Biochemist: The target is a wheat BTB domain-containing protein: MAEPDTMDHRVRMDDIHAHVFRSVLDFIYTDELPEHLGNTTTMAWGMLAVADRFGLERMKAMCENILCEHVTAKNVVGTLKLADRHLCQGLKDFCMEHISQPHVLKEVVETKGFKDLKTTCPSLLEEIIIKISKLSSSDG

The starting binder is a nanobody, numbered sequentially: QVQLVESGGGLVQAGGSLRLSCAASGFKSSFNRRYWYRQAPGKEREWVAAISLLGKVKEYADSVKGRFTISRDNAKNTVYLQMNSLKPEDTAVYYCYVGDSEQYWGQGTQVTVSA

Where does it sit?

Structural biologist: On a mostly helical patch. Every structure and binding outcome here is computed, not measured. Binder Arg33 in CDR1 hydrogen-bonds to the backbone of target Cys68, Glu69 and Val71 and rests on target Phe94. CDR2 gathers around target Glu69, the binder's Tyr35, Tyr37 and Trp47 meet target His98, Gln101 and His103, and CDR3 reaches target Glu97 and Leu135.

Biochemist: Weaker or stronger: the binder with R33N and D100R?

Structural biologist: Much weaker, by prediction, with no reliable pose. Binder Asp100 in CDR3 only grazes the target, so I suspect position 33: asparagine is probably too short to replace arginine's backbone hydrogen bonds.

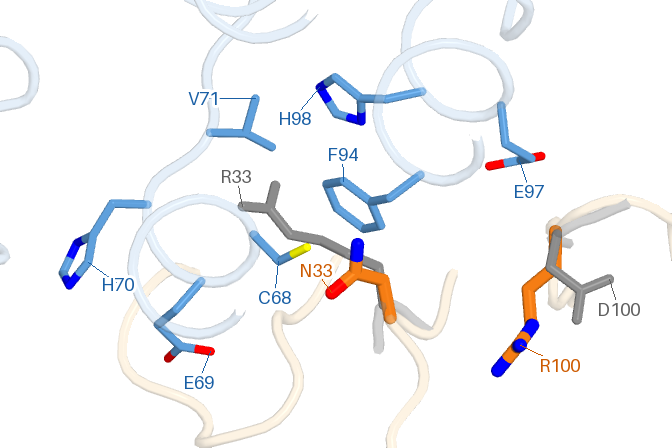
R33N and D100R overlaid on the earlier pose near target Glu69, Phe94 and Glu97, with old side chains gray, new ones orange and target residues blue. These views use one predicted model apiece and draw its polar contacts as dashes; the text follows the consensus of the predictions, so the two can differ.

Biochemist: How do N32R and Q103R affect the favourability of binding?

Structural biologist: Predicted favourability rises sharply. In CDR1, Asn32 contacts only target Phe94; Arg32 also reaches Cys68 and hydrogen-bonds to Asn65. In CDR3, Arg103 keeps glutamine's contact with target Leu135 and adds Glu97, whose charge suits it. Either could be responsible, and both enter the working design.

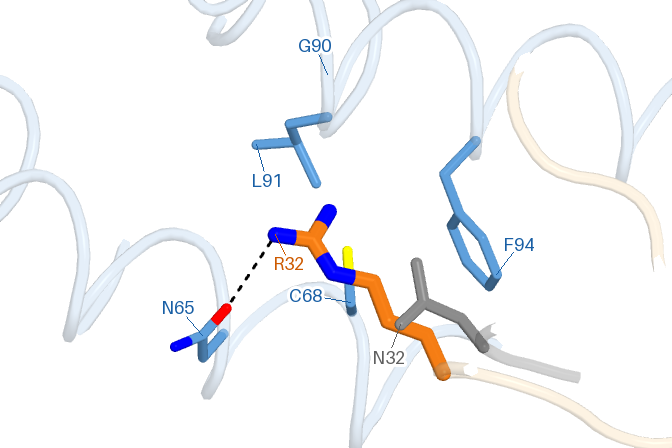
N32R beside target Asn65, Cys68 and Phe94.

Biochemist: Your verdict on S52R with L54W?

Structural biologist: A major hindrance in the model, which finds no convincing pose. In CDR2, Ser52 and the Leu54 backbone both hydrogen-bond to target Glu69. Bulkier residues may crowd that arrangement, despite arginine's complementary charge.

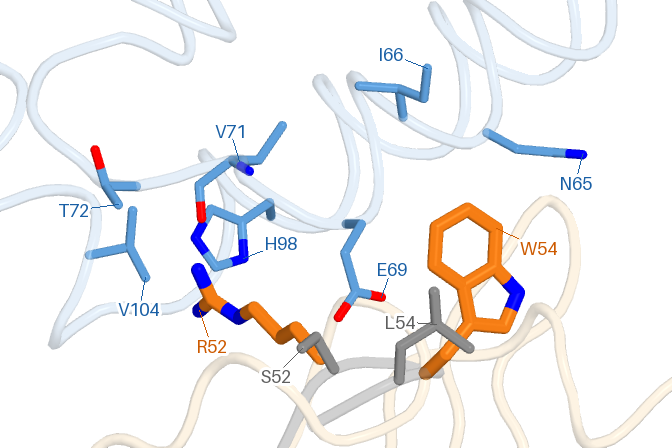
S52R and L54W on the earlier pose, around target Glu69.

Biochemist: With Y35R and S101H, would binding get stronger?

Structural biologist: No, it is expected to weaken greatly, leaving the pose uncertain. Binder Tyr35 in CDR1 hydrogen-bonds to target His98 and Gln101 and lies against the latter, a fit arginine may not reproduce. Binder Ser101 in CDR3 merely brushes target Asp93.

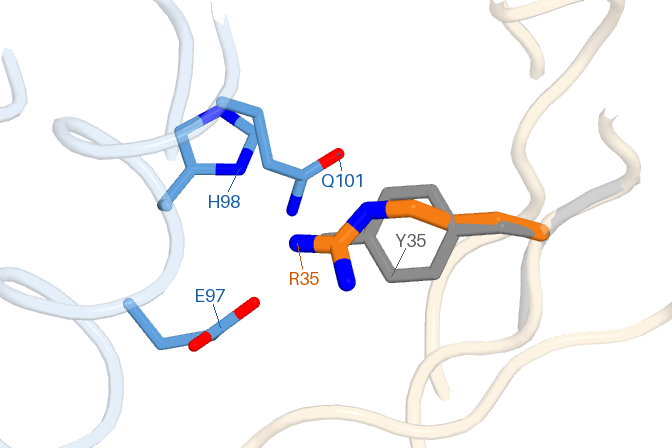
Y35R on the earlier pose, near target His98 and Gln101.

Biochemist: Does the R32P, L53R mutant bind better or worse than the working design?

Structural biologist: Worse; predicted binding drops. Pro32 still touches target Cys68 and Phe94 but cannot donate the hydrogen bond to Asn65. Arg53 in CDR2 simply keeps leucine's backbone bond to target Glu69. Binder Val57 leaves target His70, and a new backbone bond from binder Asp100 to target Lys131 apparently doesn't compensate.

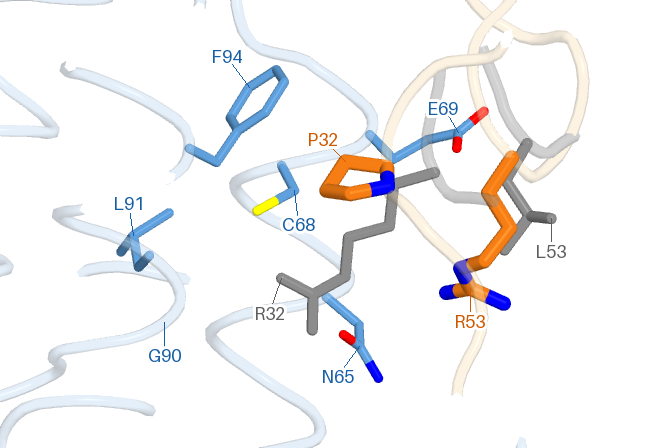
R32P and L53R near target Asn65, Glu69 and Phe94.

Biochemist: S52A with G55R: weaker or stronger?

Structural biologist: Far weaker in the prediction, with no settled placement. Alanine lacks the hydroxyl that Ser52 offers target Glu69. Gly55 bonds to that glutamate through its backbone, and this CDR2 turn may depend on glycine's flexibility.

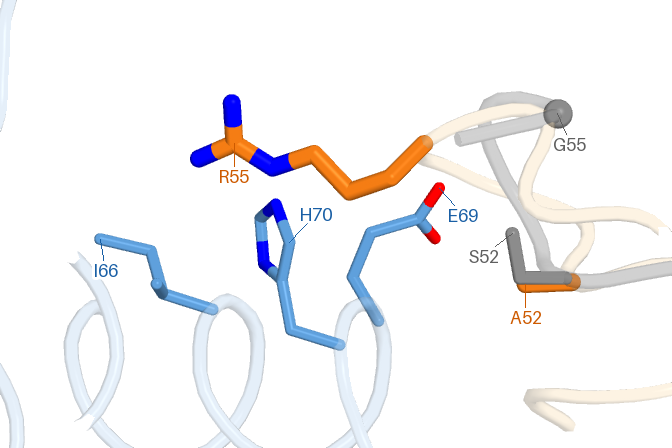
S52A and G55R on the earlier pose, beside target Glu69 and His70.

Biochemist: What do L53R and S101M do to favourability?

Structural biologist: Computed favourability falls steeply, and no dependable pose emerges. Binder Leu53 meets target Glu69 through its backbone and Ser101 hardly reaches the target, so the contacts don't explain this.

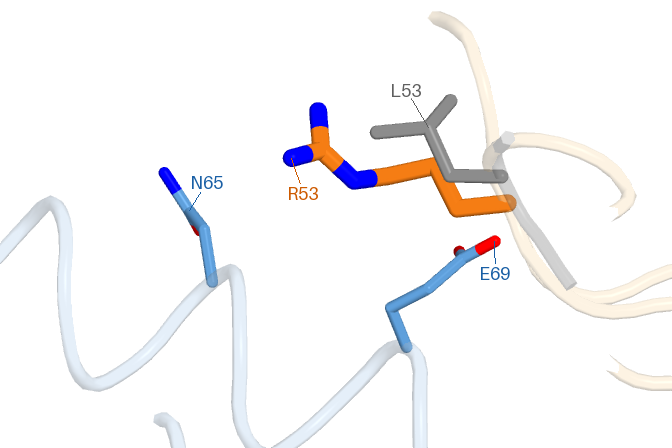
L53R near target Asn65 and Glu69.

Biochemist: Are Y35R and V57M a help or a hindrance?

Structural biologist: A serious predicted hindrance, without a trustworthy pose. The mutant again gives up the tyrosine facing target His98 and Gln101, and puts a longer side chain where CDR2's Val57 leans on target His70. The recurrence makes me suspect Y35R.

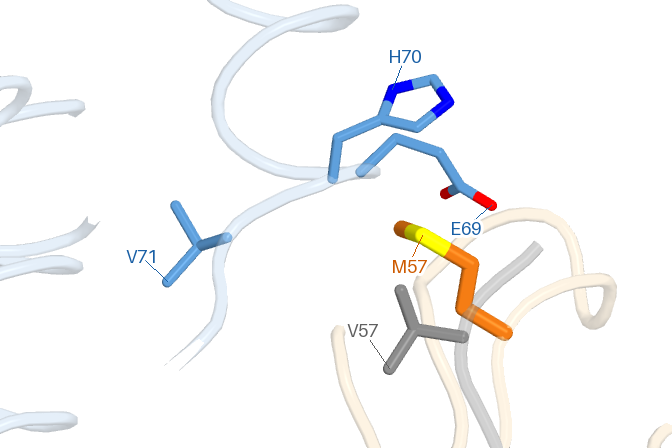
V57M on the earlier pose, beside target His70.

Biochemist: Would R33V with R103F strengthen binding?

Structural biologist: No, modelled binding weakens drastically and the placement is unclear. Valine's side chain cannot hydrogen-bond to the target backbone as Arg33 does, and phenylalanine removes the positive charge beside target Glu97.

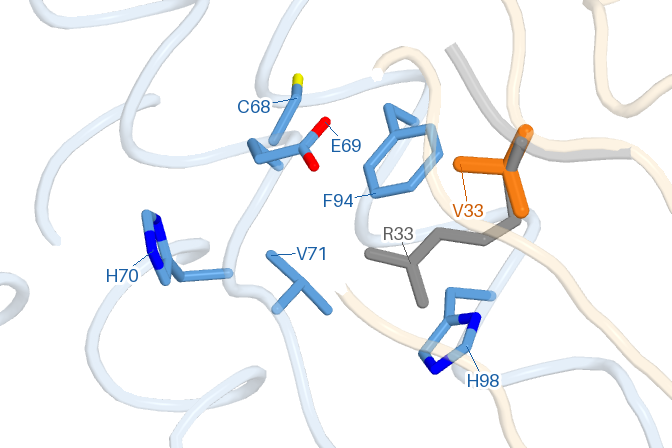
R33V on the earlier pose, near target Cys68, Glu69, Val71 and Phe94.

Biochemist: I'm weighing an order for K56S with G99S. Better or worse?

Structural biologist: Better; predicted binding improves. In CDR2, Ser56 keeps lysine's backbone bond and packing with target Glu69 and adds another hydrogen bond, so a short hydroxyl may suit this spot better than a long cation. In CDR3, Ser99 rests against target Glu97, which glycine scarcely reaches. Binder Tyr35 loses its bond to target His98. I can't divide the credit; both substitutions join the working design.

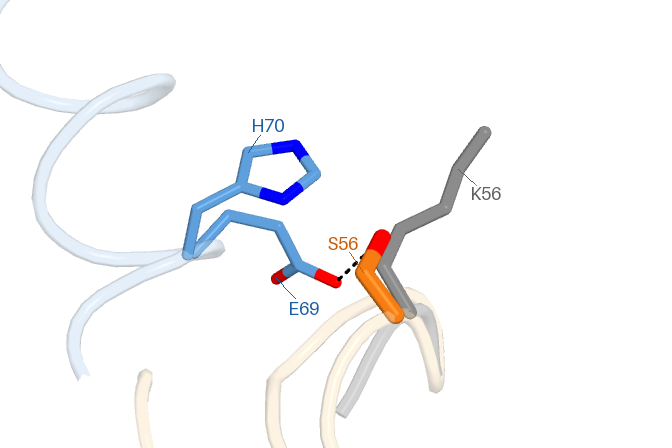
K56S beside target Glu69 and His70.

Biochemist: Weaker or stronger with Y35E and R103T?

Structural biologist: Predicted to be much weaker, with no clear pose. Glutamate removes the ring lying against target Gln101. Binder Arg103 now forms a salt bridge with target Glu97, which short, neutral threonine cannot supply.

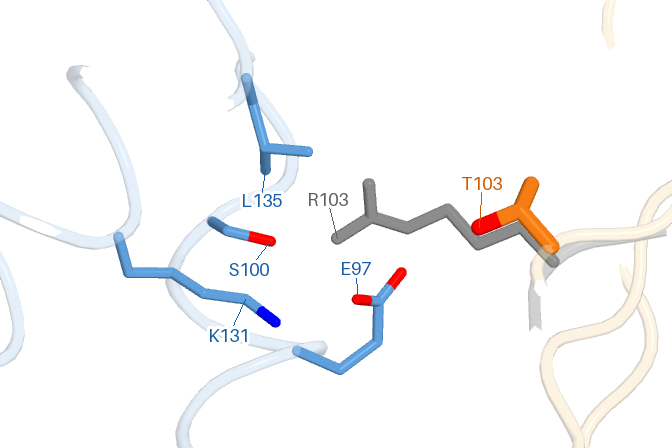
R103T on the earlier pose, near target Glu97 and Leu135.

Biochemist: How does favourability respond to L53R with L54F?

Structural biologist: It drops heavily in the calculation. Both positions keep their backbone bonds to target Glu69, and Phe54 packs there as leucine does. However, binder Arg32 loses its bond to target Asn65, perhaps because the altered CDR2 disturbs neighbouring CDR1.

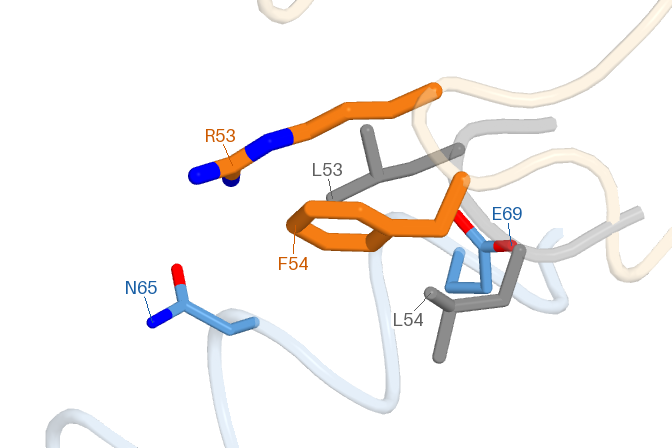
L53R and L54F near target Asn65 and Glu69.

Biochemist: And your verdict on R32Y with R33F?

Structural biologist: A large hindrance, as modelled, with the pose unresolved. Aromatic rings might suit target Phe94, but they replace the arginines that hydrogen-bond to target Asn65 and the nearby backbone. Packing alone is probably insufficient.

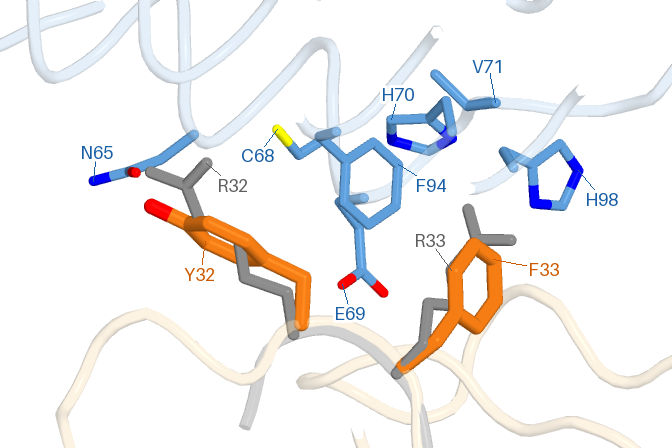
R32Y and R33F on the earlier pose, near target Asn65, Cys68 and Phe94.

Biochemist: If the binder carried R33G and V57I, would it bind more strongly?

Structural biologist: No, the prediction is far weaker binding and no credible pose. Isoleucine only modestly enlarges the residue against target His70, whereas glycine deletes the whole Arg33 side chain, the likelier cause.

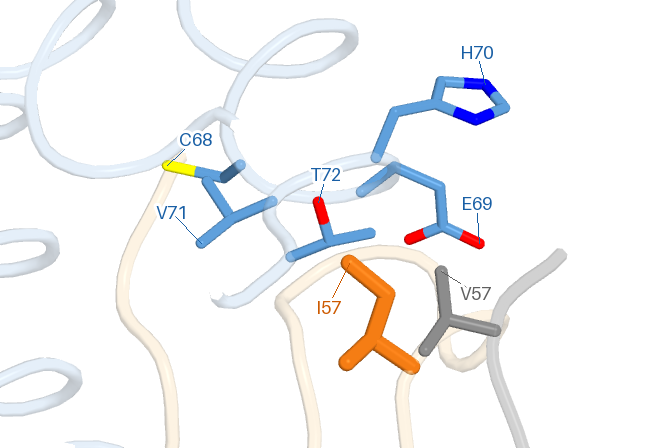
V57I beside target His70.

Biochemist: Is the E59T, Y97F mutant better or worse than the working design?

Structural biologist: Much worse by prediction, and it cannot be placed reliably. Binder Glu59 in CDR2 only skims target Thr72. Phenylalanine lacks the hydroxyl with which binder Tyr97 in CDR3 bonds to target Glu97, so that loss may matter more.

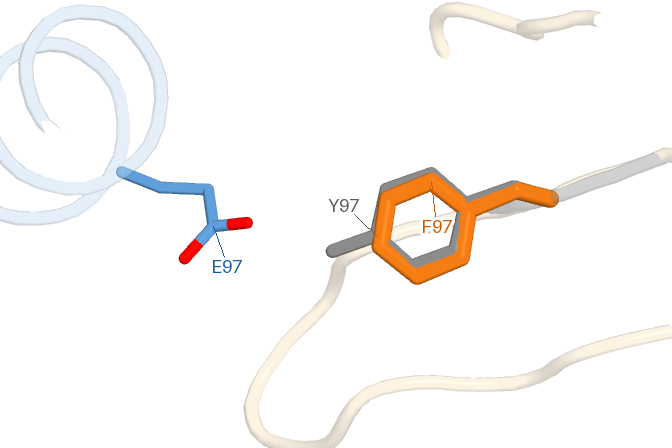
Y97F on the earlier pose, beside target Glu97.

Biochemist: L53R with L54I: weaker or stronger?

Structural biologist: Far weaker, the model says. Both positions retain their contacts with target Glu69, but binder Arg32 loses target Asn65 and Cys68, and Arg33 loses its bond to the Cys68 backbone. This echoes the L54F mutant, implicating the shared L53R, though it never appears alone.

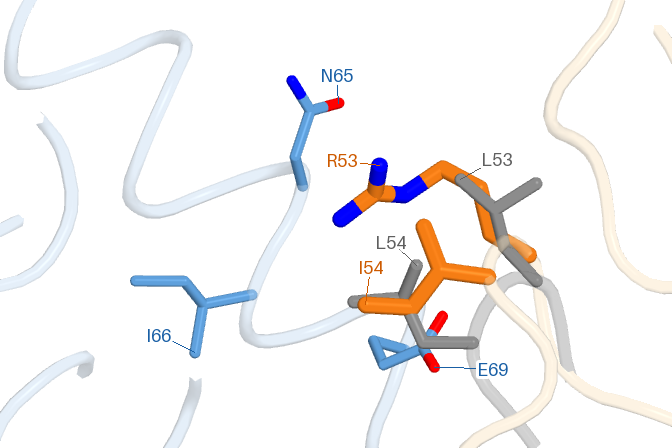
L53R and L54I near target Asn65, Ile66 and Glu69.

Biochemist: How is favourability affected by R32P with R33H?

Structural biologist: The predicted fall is large. Pro32 makes no lasting target contact, and His33 keeps target Phe94 but none of arginine's backbone bonds. Binder Tyr35 also loses its bond to target Gln101, and Ser99 leaves target Glu97, suggesting that CDR1 steadies the wider interface.

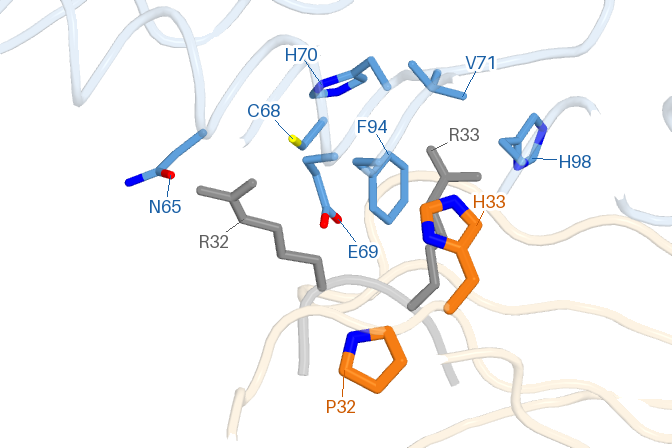
R32P and R33H near target Cys68, Glu69 and Phe94.

Biochemist: Which design comes out best overall?

Structural biologist: The one carrying N32R, K56S, G99S and Q103R, with a confidently modelled interface and far better predicted binding than the start: QVQLVESGGGLVQAGGSLRLSCAASGFKSSFRRRYWYRQAPGKEREWVAAISLLGSVKEYADSVKGRFTISRDNAKNTVYLQMNSLKPEDTAVYYCYVSDSERYWGQGTQVTVSA

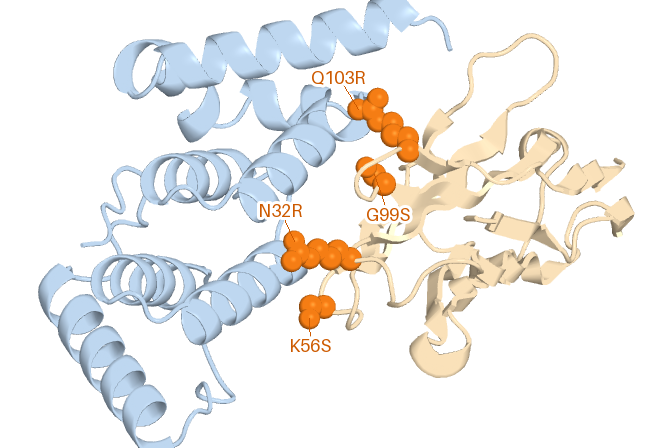
The final complex, target pale blue and binder pale orange, with side chains that differ from the start as orange spheres.

Biochemist: So what does this target want from a binder?

Structural biologist: The predictions favor long hydrogen-bond donors in CDR1: Arg33 for the backbone of target Cys68, Glu69 and Val71, and Arg32 for target Asn65, both resting on target Phe94. Around target Glu69, they favor CDR2 backbone bonds, small hydroxyls at 52 and 56, and glycine at 55, with Val57 against target His70. Target Glu97 suits the binder's Tyr97 hydroxyl, small Ser99 and positive Arg103. Binder Tyr35 and Tyr37 bond to target Gln101, while Trp47 covers target His103.

They argue against replacing Arg33, putting charge at 35, stripping hydroxyls from 52 or 97, and adding arginine at 52, 53 or 55, even with a glutamate nearby. Since every substitution comes paired, each single-position preference remains an inference.